Designing a minibinder for a phage head-tail adaptor

The surface covered by this binder is a stretch of strands edged by loops, with a mixture of greasy, polar and charged side chains. It belongs to a predicted SPP1 family phage head-tail adaptor from Pseudoroseicyclus aestuarii.

Target sequence: MAGGRMADRVRFQRQRVITDDYGNARGEWEALAHAWADIRETPGREAVLAGRVSSPRTATIRVRSTATMRAVTPADRLTARGRTWNILGAGQAPGNGDLIEFLCEEVTG

The binder has 67 residues and three helices, and it starts without a reliable placement on the target.

Starting binder: EEELSEEEYERVYRRAESFYRRRYGLSEAGAERVLRRLAALFRSQGFSEREARQLIAEMVREFEENQ

Predicted starting complex, target first:
């Protein structure tokens, strides 16, 4: 049994480009893969000062390094914990070559 | 000194854009979008635009070393 650190289910999505009859490119998000993940969130900072920009919620999301997971790019996105996340980067987790670490920020709006 | 000239800044940005395009196969627009999001994230953490771009360059350098 995998350790309890991989307690979250994440669903990756890839955008498929569709060219309509007018030649316009549009993106449609399709399911790409699922994985168990270790998620560590940093809550967003609210704009409690007038006129300040809010910091978005971010997360470090770690999954096992499979061929499917190694193919995920920052053009993809994922859902987890009821939130949608943009992927800002992907690489080997520090000190653990068996894991991929995704740097993520929550999609707002 | 760590102050970046406009020439160095442009070089750093192009290097990061090229990395995202090569490493992940992103379009030019896709790479620019990710870089823009990264810069905005760093700026929301209190860094200046210049500092944010320098942090992006360091992050890309780390990714290149860990490929």
């Amino acid at each position: 049994m995998a350790g309890g650190r991989m307690a979250d289910r994440v669903r990756f999505q890839r955008q498929r480009v569709i060219t309509d009859d007018y030649g316009n490119a549009r993106g449609e998000w399709e399911a790409l893969a699922h994985a168990w993940a270790d998620i560590r969130e940093t809550p967003g900072r609210e704009a409690v000062l007038a006129g300040r920009v809010s910091s978005p919620r971010t997360a470090t999301i770690r999954v096992r390094s499979t061929a499917t997971m190694r193919a995920v790019t920052p053009a993809d996105r994922l859902t987890a914990r009821g939130r949608t996340w943009n992927i800002l980067g992907a690489g080997q987790a520090p000190g653990n070559g068996d894991l991929i670490e995704f740097l993520c920020e929550e999609v707002t709006g | 000194e760590e102050e970046l000239s406009e020439e160095e800044y442009e070089r750093v940005y192009r290097r990061a854009e090229s990395f995202y395009r090569r490493r992940y196969g992103l379009s030019e627009a896709g790479a620019e979008r990710v870089l823009r999001r990264l810069a905005a994230l760093f700026r929301s953490q209190g860094f200046s635009e210049r500092e944010a771009r320098q942090l992006i360059a360091e992050m890309v350098r780390e990714f290149e070393e860990n490929q």

All structures and effects described here come from computation, and none has been checked by experiment. Each round makes one or two changes in the binder and is compared with the parent, the best design up to that point.

What does L26A do in the loop after the binder's first helix? It is predicted to be harmful. Alanine removes most of leucine's greasy side chain, but neither version has a dependable position on the target, so the loss cannot be traced to a contact. The starting design remains the parent.

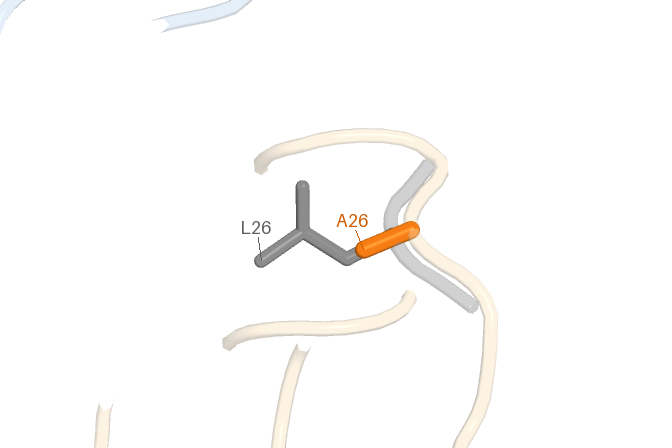
L26A, with the old binder overlaid on the new pose and no target residue near enough to draw; close-ups show old side chains in gray, new ones in orange and target residues in blue. Throughout, dashed lines are the polar contacts of just the one model drawn; the text counts only contacts that most of the models share.

How does the second helix respond to V34A/R37M? Predicted affinity falls. One change shrinks a hydrophobic side chain, and the other replaces a positive charge with a flexible, neutral group. The binder's placement is still uncertain, and either change could be responsible. Both are dropped.

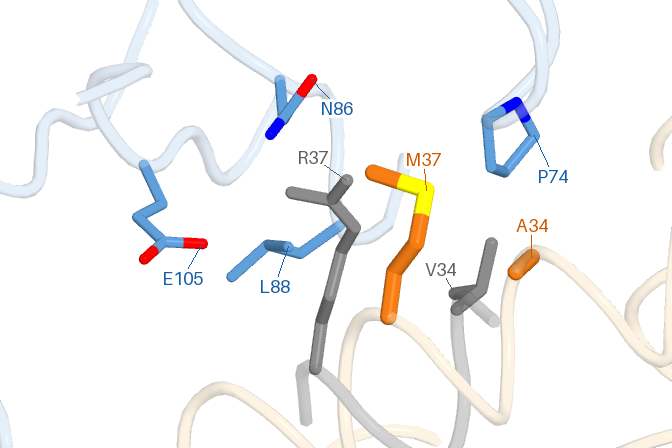
V34A/R37M, shown with target residues P74, N86, L88 and E105.

What about R37W/L38M, at neighboring positions in that helix? The pair is predicted to be harmful and is set aside. Tryptophan offers a broad ring in place of arginine's charge, while methionine is a more pliable substitute for leucine. No trustworthy interface emerges to explain the result.

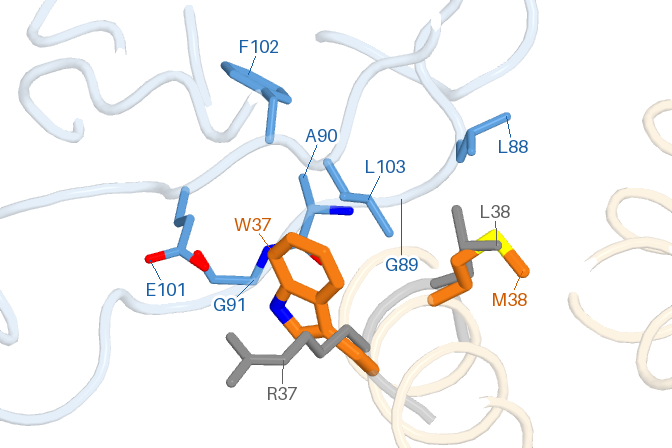
R37W/L38M, with the old binder overlaid on the new pose, near target residues L88, G89, A90, E101 and L103.

What happens with Y24F/L38R, spread across the first and second helices? Predicted affinity falls, and the parent stays. Binder position 24 loses only a hydroxyl, whereas position 38 goes from greasy to charged. The latter is the more drastic step chemically, but the two are not separated, and the docking remains unresolved.

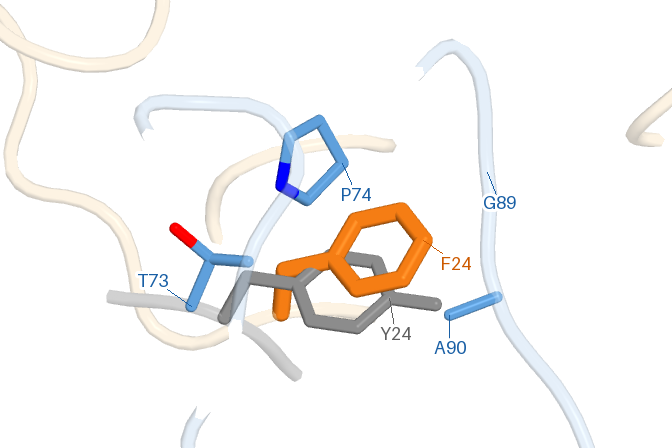
Y24F beside target residues T73, P74, G89 and A90.

And with Y24F/L41F? This combination is predicted to be harmful and is discarded. Here the second helix receives a rigid ring in place of a leucine, and again the binder finds no convincing seat. Y24F has now appeared in two unfavorable pairs, though never alone, so its own effect is unknown.

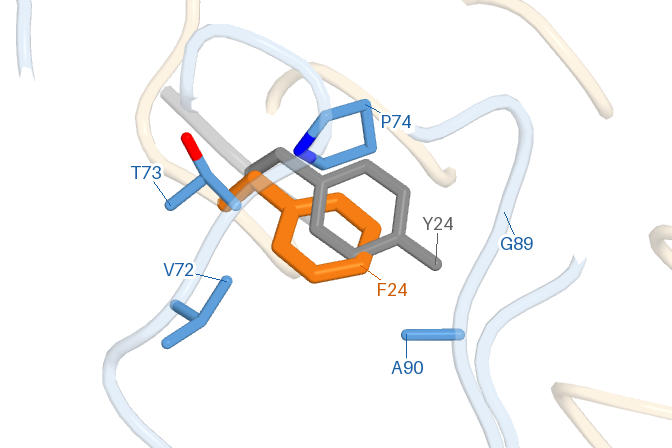
Y24F with target residues V72, T73, P74, G89 and A90.

How do the two isoleucines of L38I/F63I fare? They are predicted to be harmless, with no real gain. Both positions, in the second and third helices, stay hydrophobic. A tie between two designs of uncertain placement says little about what an interface needs, and the parent is retained.

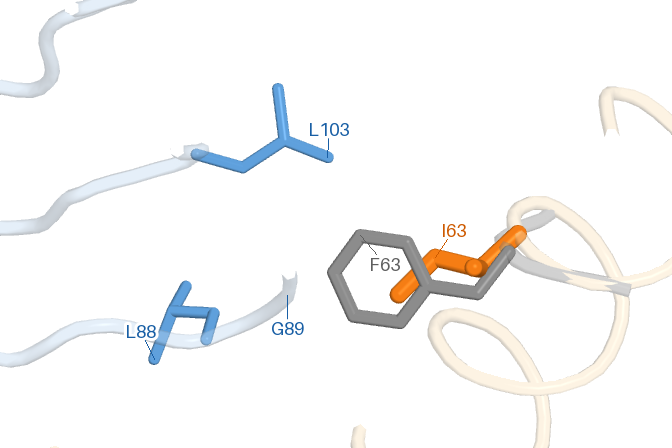
F63I, with the old binder overlaid on the new pose, near target residues L88, G89 and L103.

What comes of Y24M/R37D? Predicted affinity goes down, so neither change is kept. The first helix loses an aromatic ring, and the second trades a long positive side chain for a short negative one. Aspartate tends to be poor within helices, which may contribute, but there are no reliable contacts to consult.

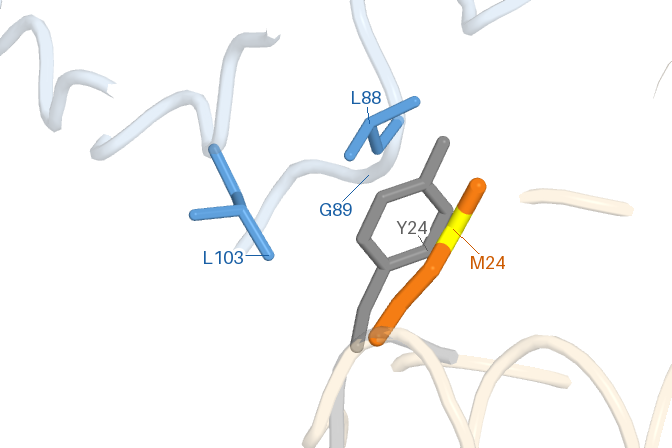
Y24M, with the old binder overlaid on the new pose, near target residues L88, G89 and L103.

What is the effect of L26V/L38F? It is predicted to be harmful, and the pair is dropped. The loop residue becomes smaller and the second-helix residue larger, both remaining hydrophobic. Shape could therefore matter at one of these sites, although the binder's position is too doubtful to show how.

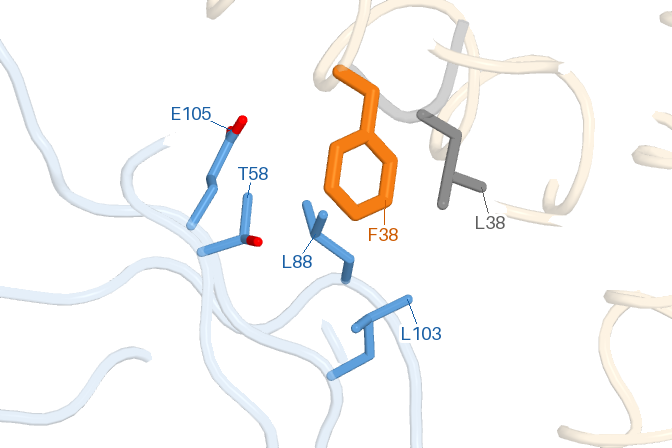
L38F among target residues T58, L88, L103 and E105.

Where does R37E/F63L lead? Predicted affinity falls, leaving the parent in place. The changes reverse a charge in the second helix and remove a ring from the third, without yielding a settled complex. Every replacement of binder R37 so far has been unfavorable, but each has come with a second change.

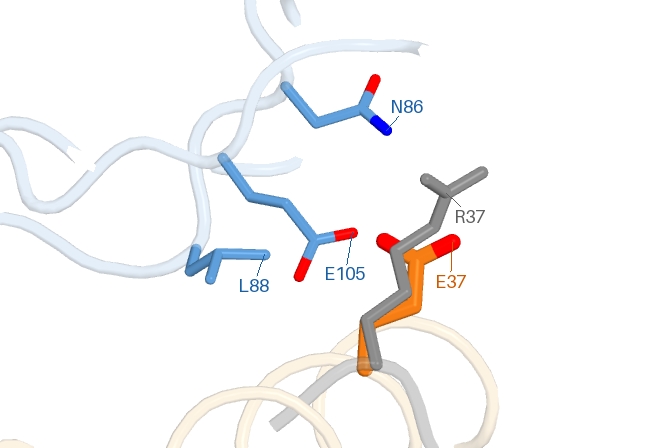
R37E with target residues N86, L88 and E105.

What does R21I do in the first helix? It is predicted to be harmless, leaving affinity about level. Exchanging a charged side chain for a branched, greasy one does not give the binder a defined place on the target, and the change is not adopted.

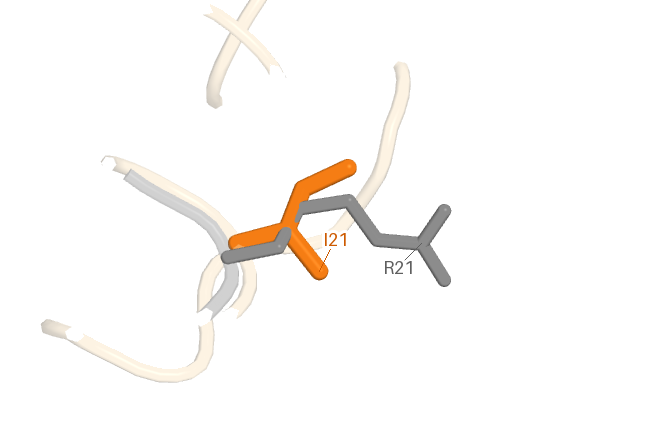
R21I, with no target residue close enough to be drawn.

How does Y24I fare on its own? Predicted affinity falls. Isoleucine lacks both the ring and the hydroxyl of tyrosine, and its branching near the backbone suits a helix less well than some other greasy side chains. With no dependable complex, these explanations cannot be told apart. The parent keeps its tyrosine.

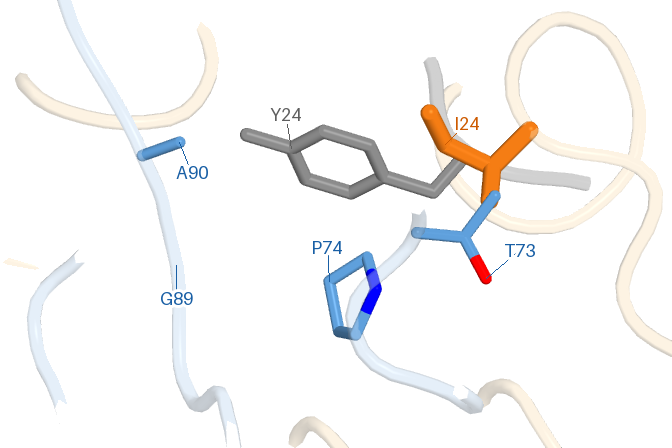
Y24I beside target residues T73, P74, G89 and A90.

What follows from M59L in the third helix? Predicted affinity rises sharply, and this variant becomes the parent. The binder now takes up a well-defined position, with its L59 resting against target L103. Leucine is less flexible than methionine and well suited to touching another leucine. One contact seems a small cause for so large a gain, so the change may also steady the binder's helices in an arrangement that fits the target.

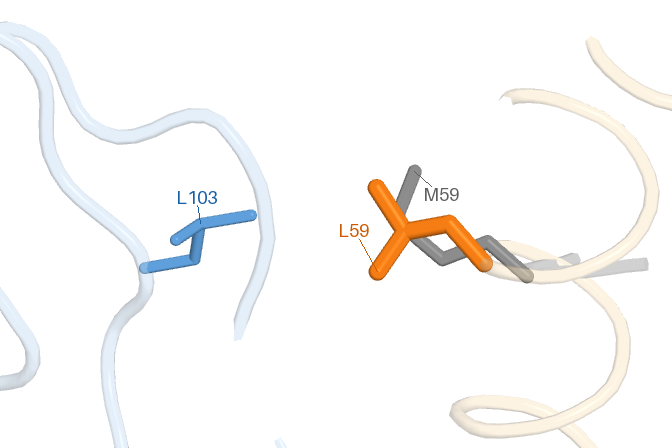
M59L next to target residue L103.

What does V34T do in the second helix? It is predicted to be very harmful and is rejected. In the parent, binder V34 nestles against target P74 and L88, both nonpolar. Threonine has almost the same shape but carries a hydroxyl in place of a methyl, and with it the binder loses its defined position. The likely reason is that this greasy patch offers nothing to compensate a polar group for leaving water.

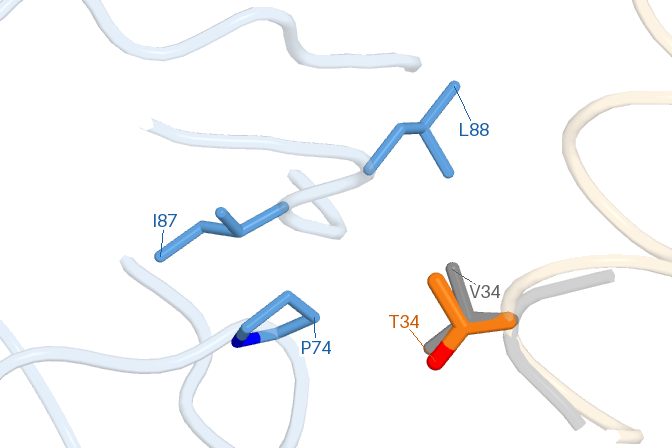
V34T with target residues P74, I87 and L88.

How does the first helix take E7A/Y24F? The pair is predicted to be helpful and is carried forward. Binder position 7 has no lasting contact with the target before or after. Binder Y24 lies against target T73, P74 and A90 and forms a hydrogen bond to the A90 backbone. Phenylalanine gives up that bond but touches the same residues, suggesting that the ring matters more than the hydroxyl. Alanine may also stabilize the helix, so the credit cannot be assigned. The earlier pairs containing Y24F had different companions and a parent that lacked M59L.

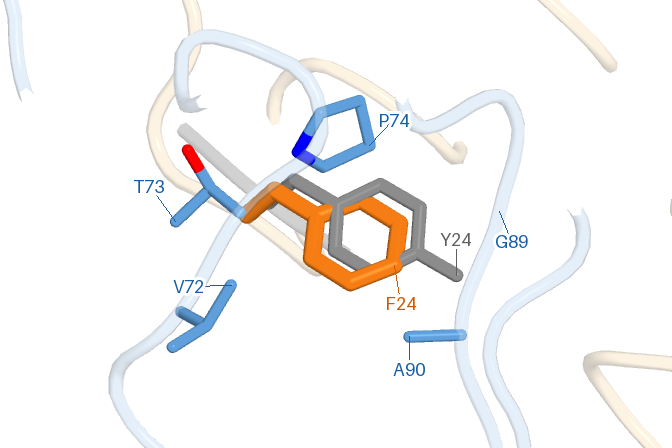
Y24F against target residues V72, T73, P74, G89 and A90.

What is the result of R37I/L55Y? Predicted affinity falls steeply, and the parent stands. Binder R37, in the second helix, leans on target N86 and L88, while binder L55, in the third, makes no persistent target contact. After the changes, the complex is no longer placed reliably. Isoleucine may lack the reach and polar tip that let arginine span a mixed surface, or tyrosine may disturb the binder's own fold.

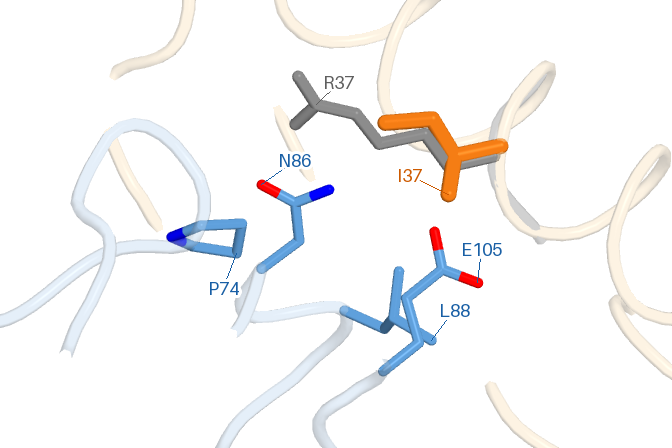
R37I, with the variant overlaid on the earlier design's pose, near target residues P74, N86, L88 and E105.

What about R23L/N66H, in the first and third helices? These changes are predicted to be strongly harmful and are not kept. In the parent, binder R23 only grazes target A90, while binder N66 rests on target Q92 and shares a backbone-to-backbone hydrogen bond with it. The variant has no secure placement. Histidine could in principle make the same backbone bond, so the trouble may lie in the fit of its ring or in the loss of arginine at 23.

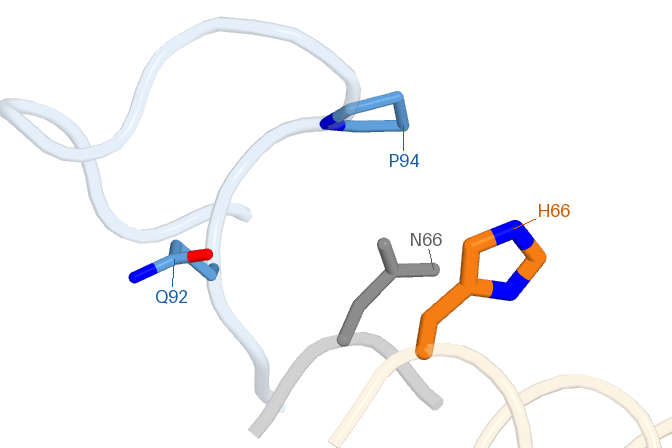
N66H, with the variant overlaid on the earlier design's pose, beside target residues Q92 and P94.

How does I56V/N66R play out in the third helix? Predicted affinity rises, giving a new parent. Binder position 56 has no regular target contact as either residue. Binder R66 keeps the backbone pairing with target Q92 and, in place of resting on that residue, lies along target G91 and P94. It also adds a hydrogen bond to the Q92 backbone and a salt bridge to target E101. Nearby, binder F63 gains contact with target L103 as binder L59 loses it, and binder Q67 forms a hydrogen bond to the backbone of target A90. Arginine's length and charge plausibly explain the gain, although I56V could share in it.

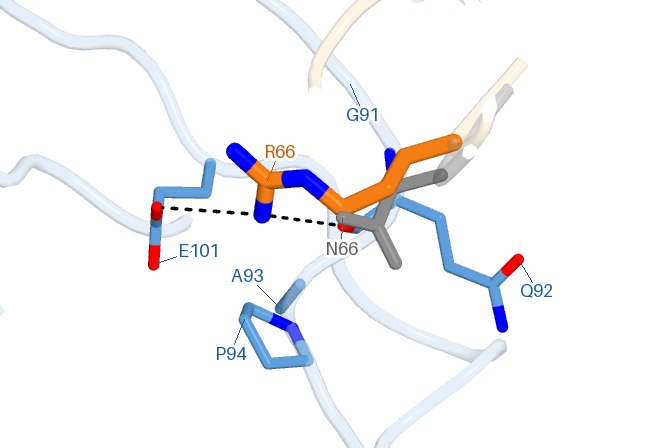
N66R with target residues G91, Q92, A93, P94 and E101.

What does E8D/F63L do, in the first and third helices? It is predicted to be harmless but no better, so the parent is kept. Binder position 8 has no stable target contact with either acid. Binder F63 covers target G89, A90 and L103, whereas the smaller leucine reaches only L103. Binder L59 regains its own contact with L103, which may make up for the missing ring.

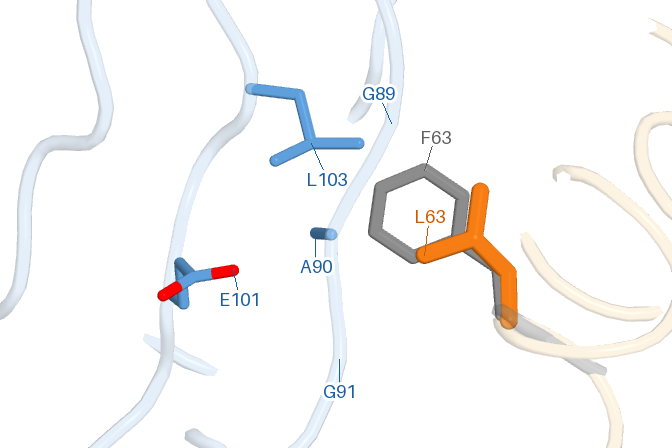
F63L among target residues G89, A90, G91, E101 and L103.

The best design overall carries E7A/Y24F/I56V/M59L/N66R. Its predicted affinity is far above that of the start, and its interface is modelled with confidence.

Final binder: EEELSEAEYERVYRRAESFYRRRFGLSEAGAERVLRRLAALFRSQGFSEREARQLVAELVREFEERQ

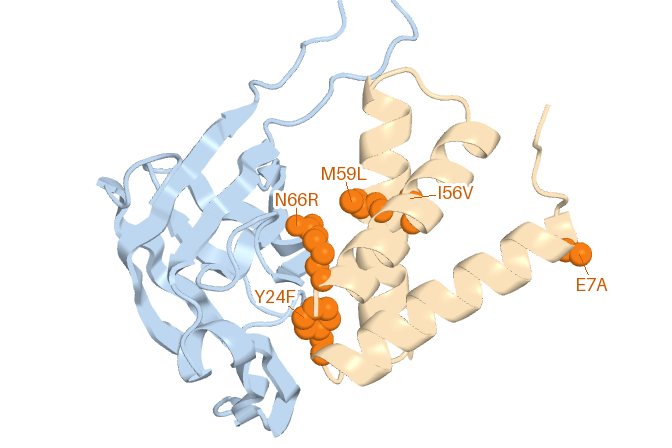
The final complex, with the target in pale blue, the binder in pale orange and side chains that differ from the start as orange spheres.

What, then, does this target want from a binder? The predictions favor nonpolar cover over target P74, L88, A90 and L103. Binder Y20, F24 and V34 gather around target P74, with Y20 also hydrogen-bonding to the backbone of target L88, which binder V34, R37 and L38 all touch. An aromatic ring at binder position 24 and a fully nonpolar side chain at 34 suit this patch. Binder L26, L41 and S44 extend the footprint to target A75, P56, T58 and S55.

In the third helix, the predictions favor leucine over methionine at 59, even though it ends without a steady target contact. Position 63 accepts phenylalanine or leucine against target L103. At the edge, a long, positive side chain at 66 reaches target E101 while its backbone pairs with target Q92, and binder R23 bonds to the backbone of target R70.

The clearest thing to avoid is a polar group at binder position 34. The predictions also argue for keeping arginine at 23 and 37 and against histidine at 66, though those cautions rest on paired changes.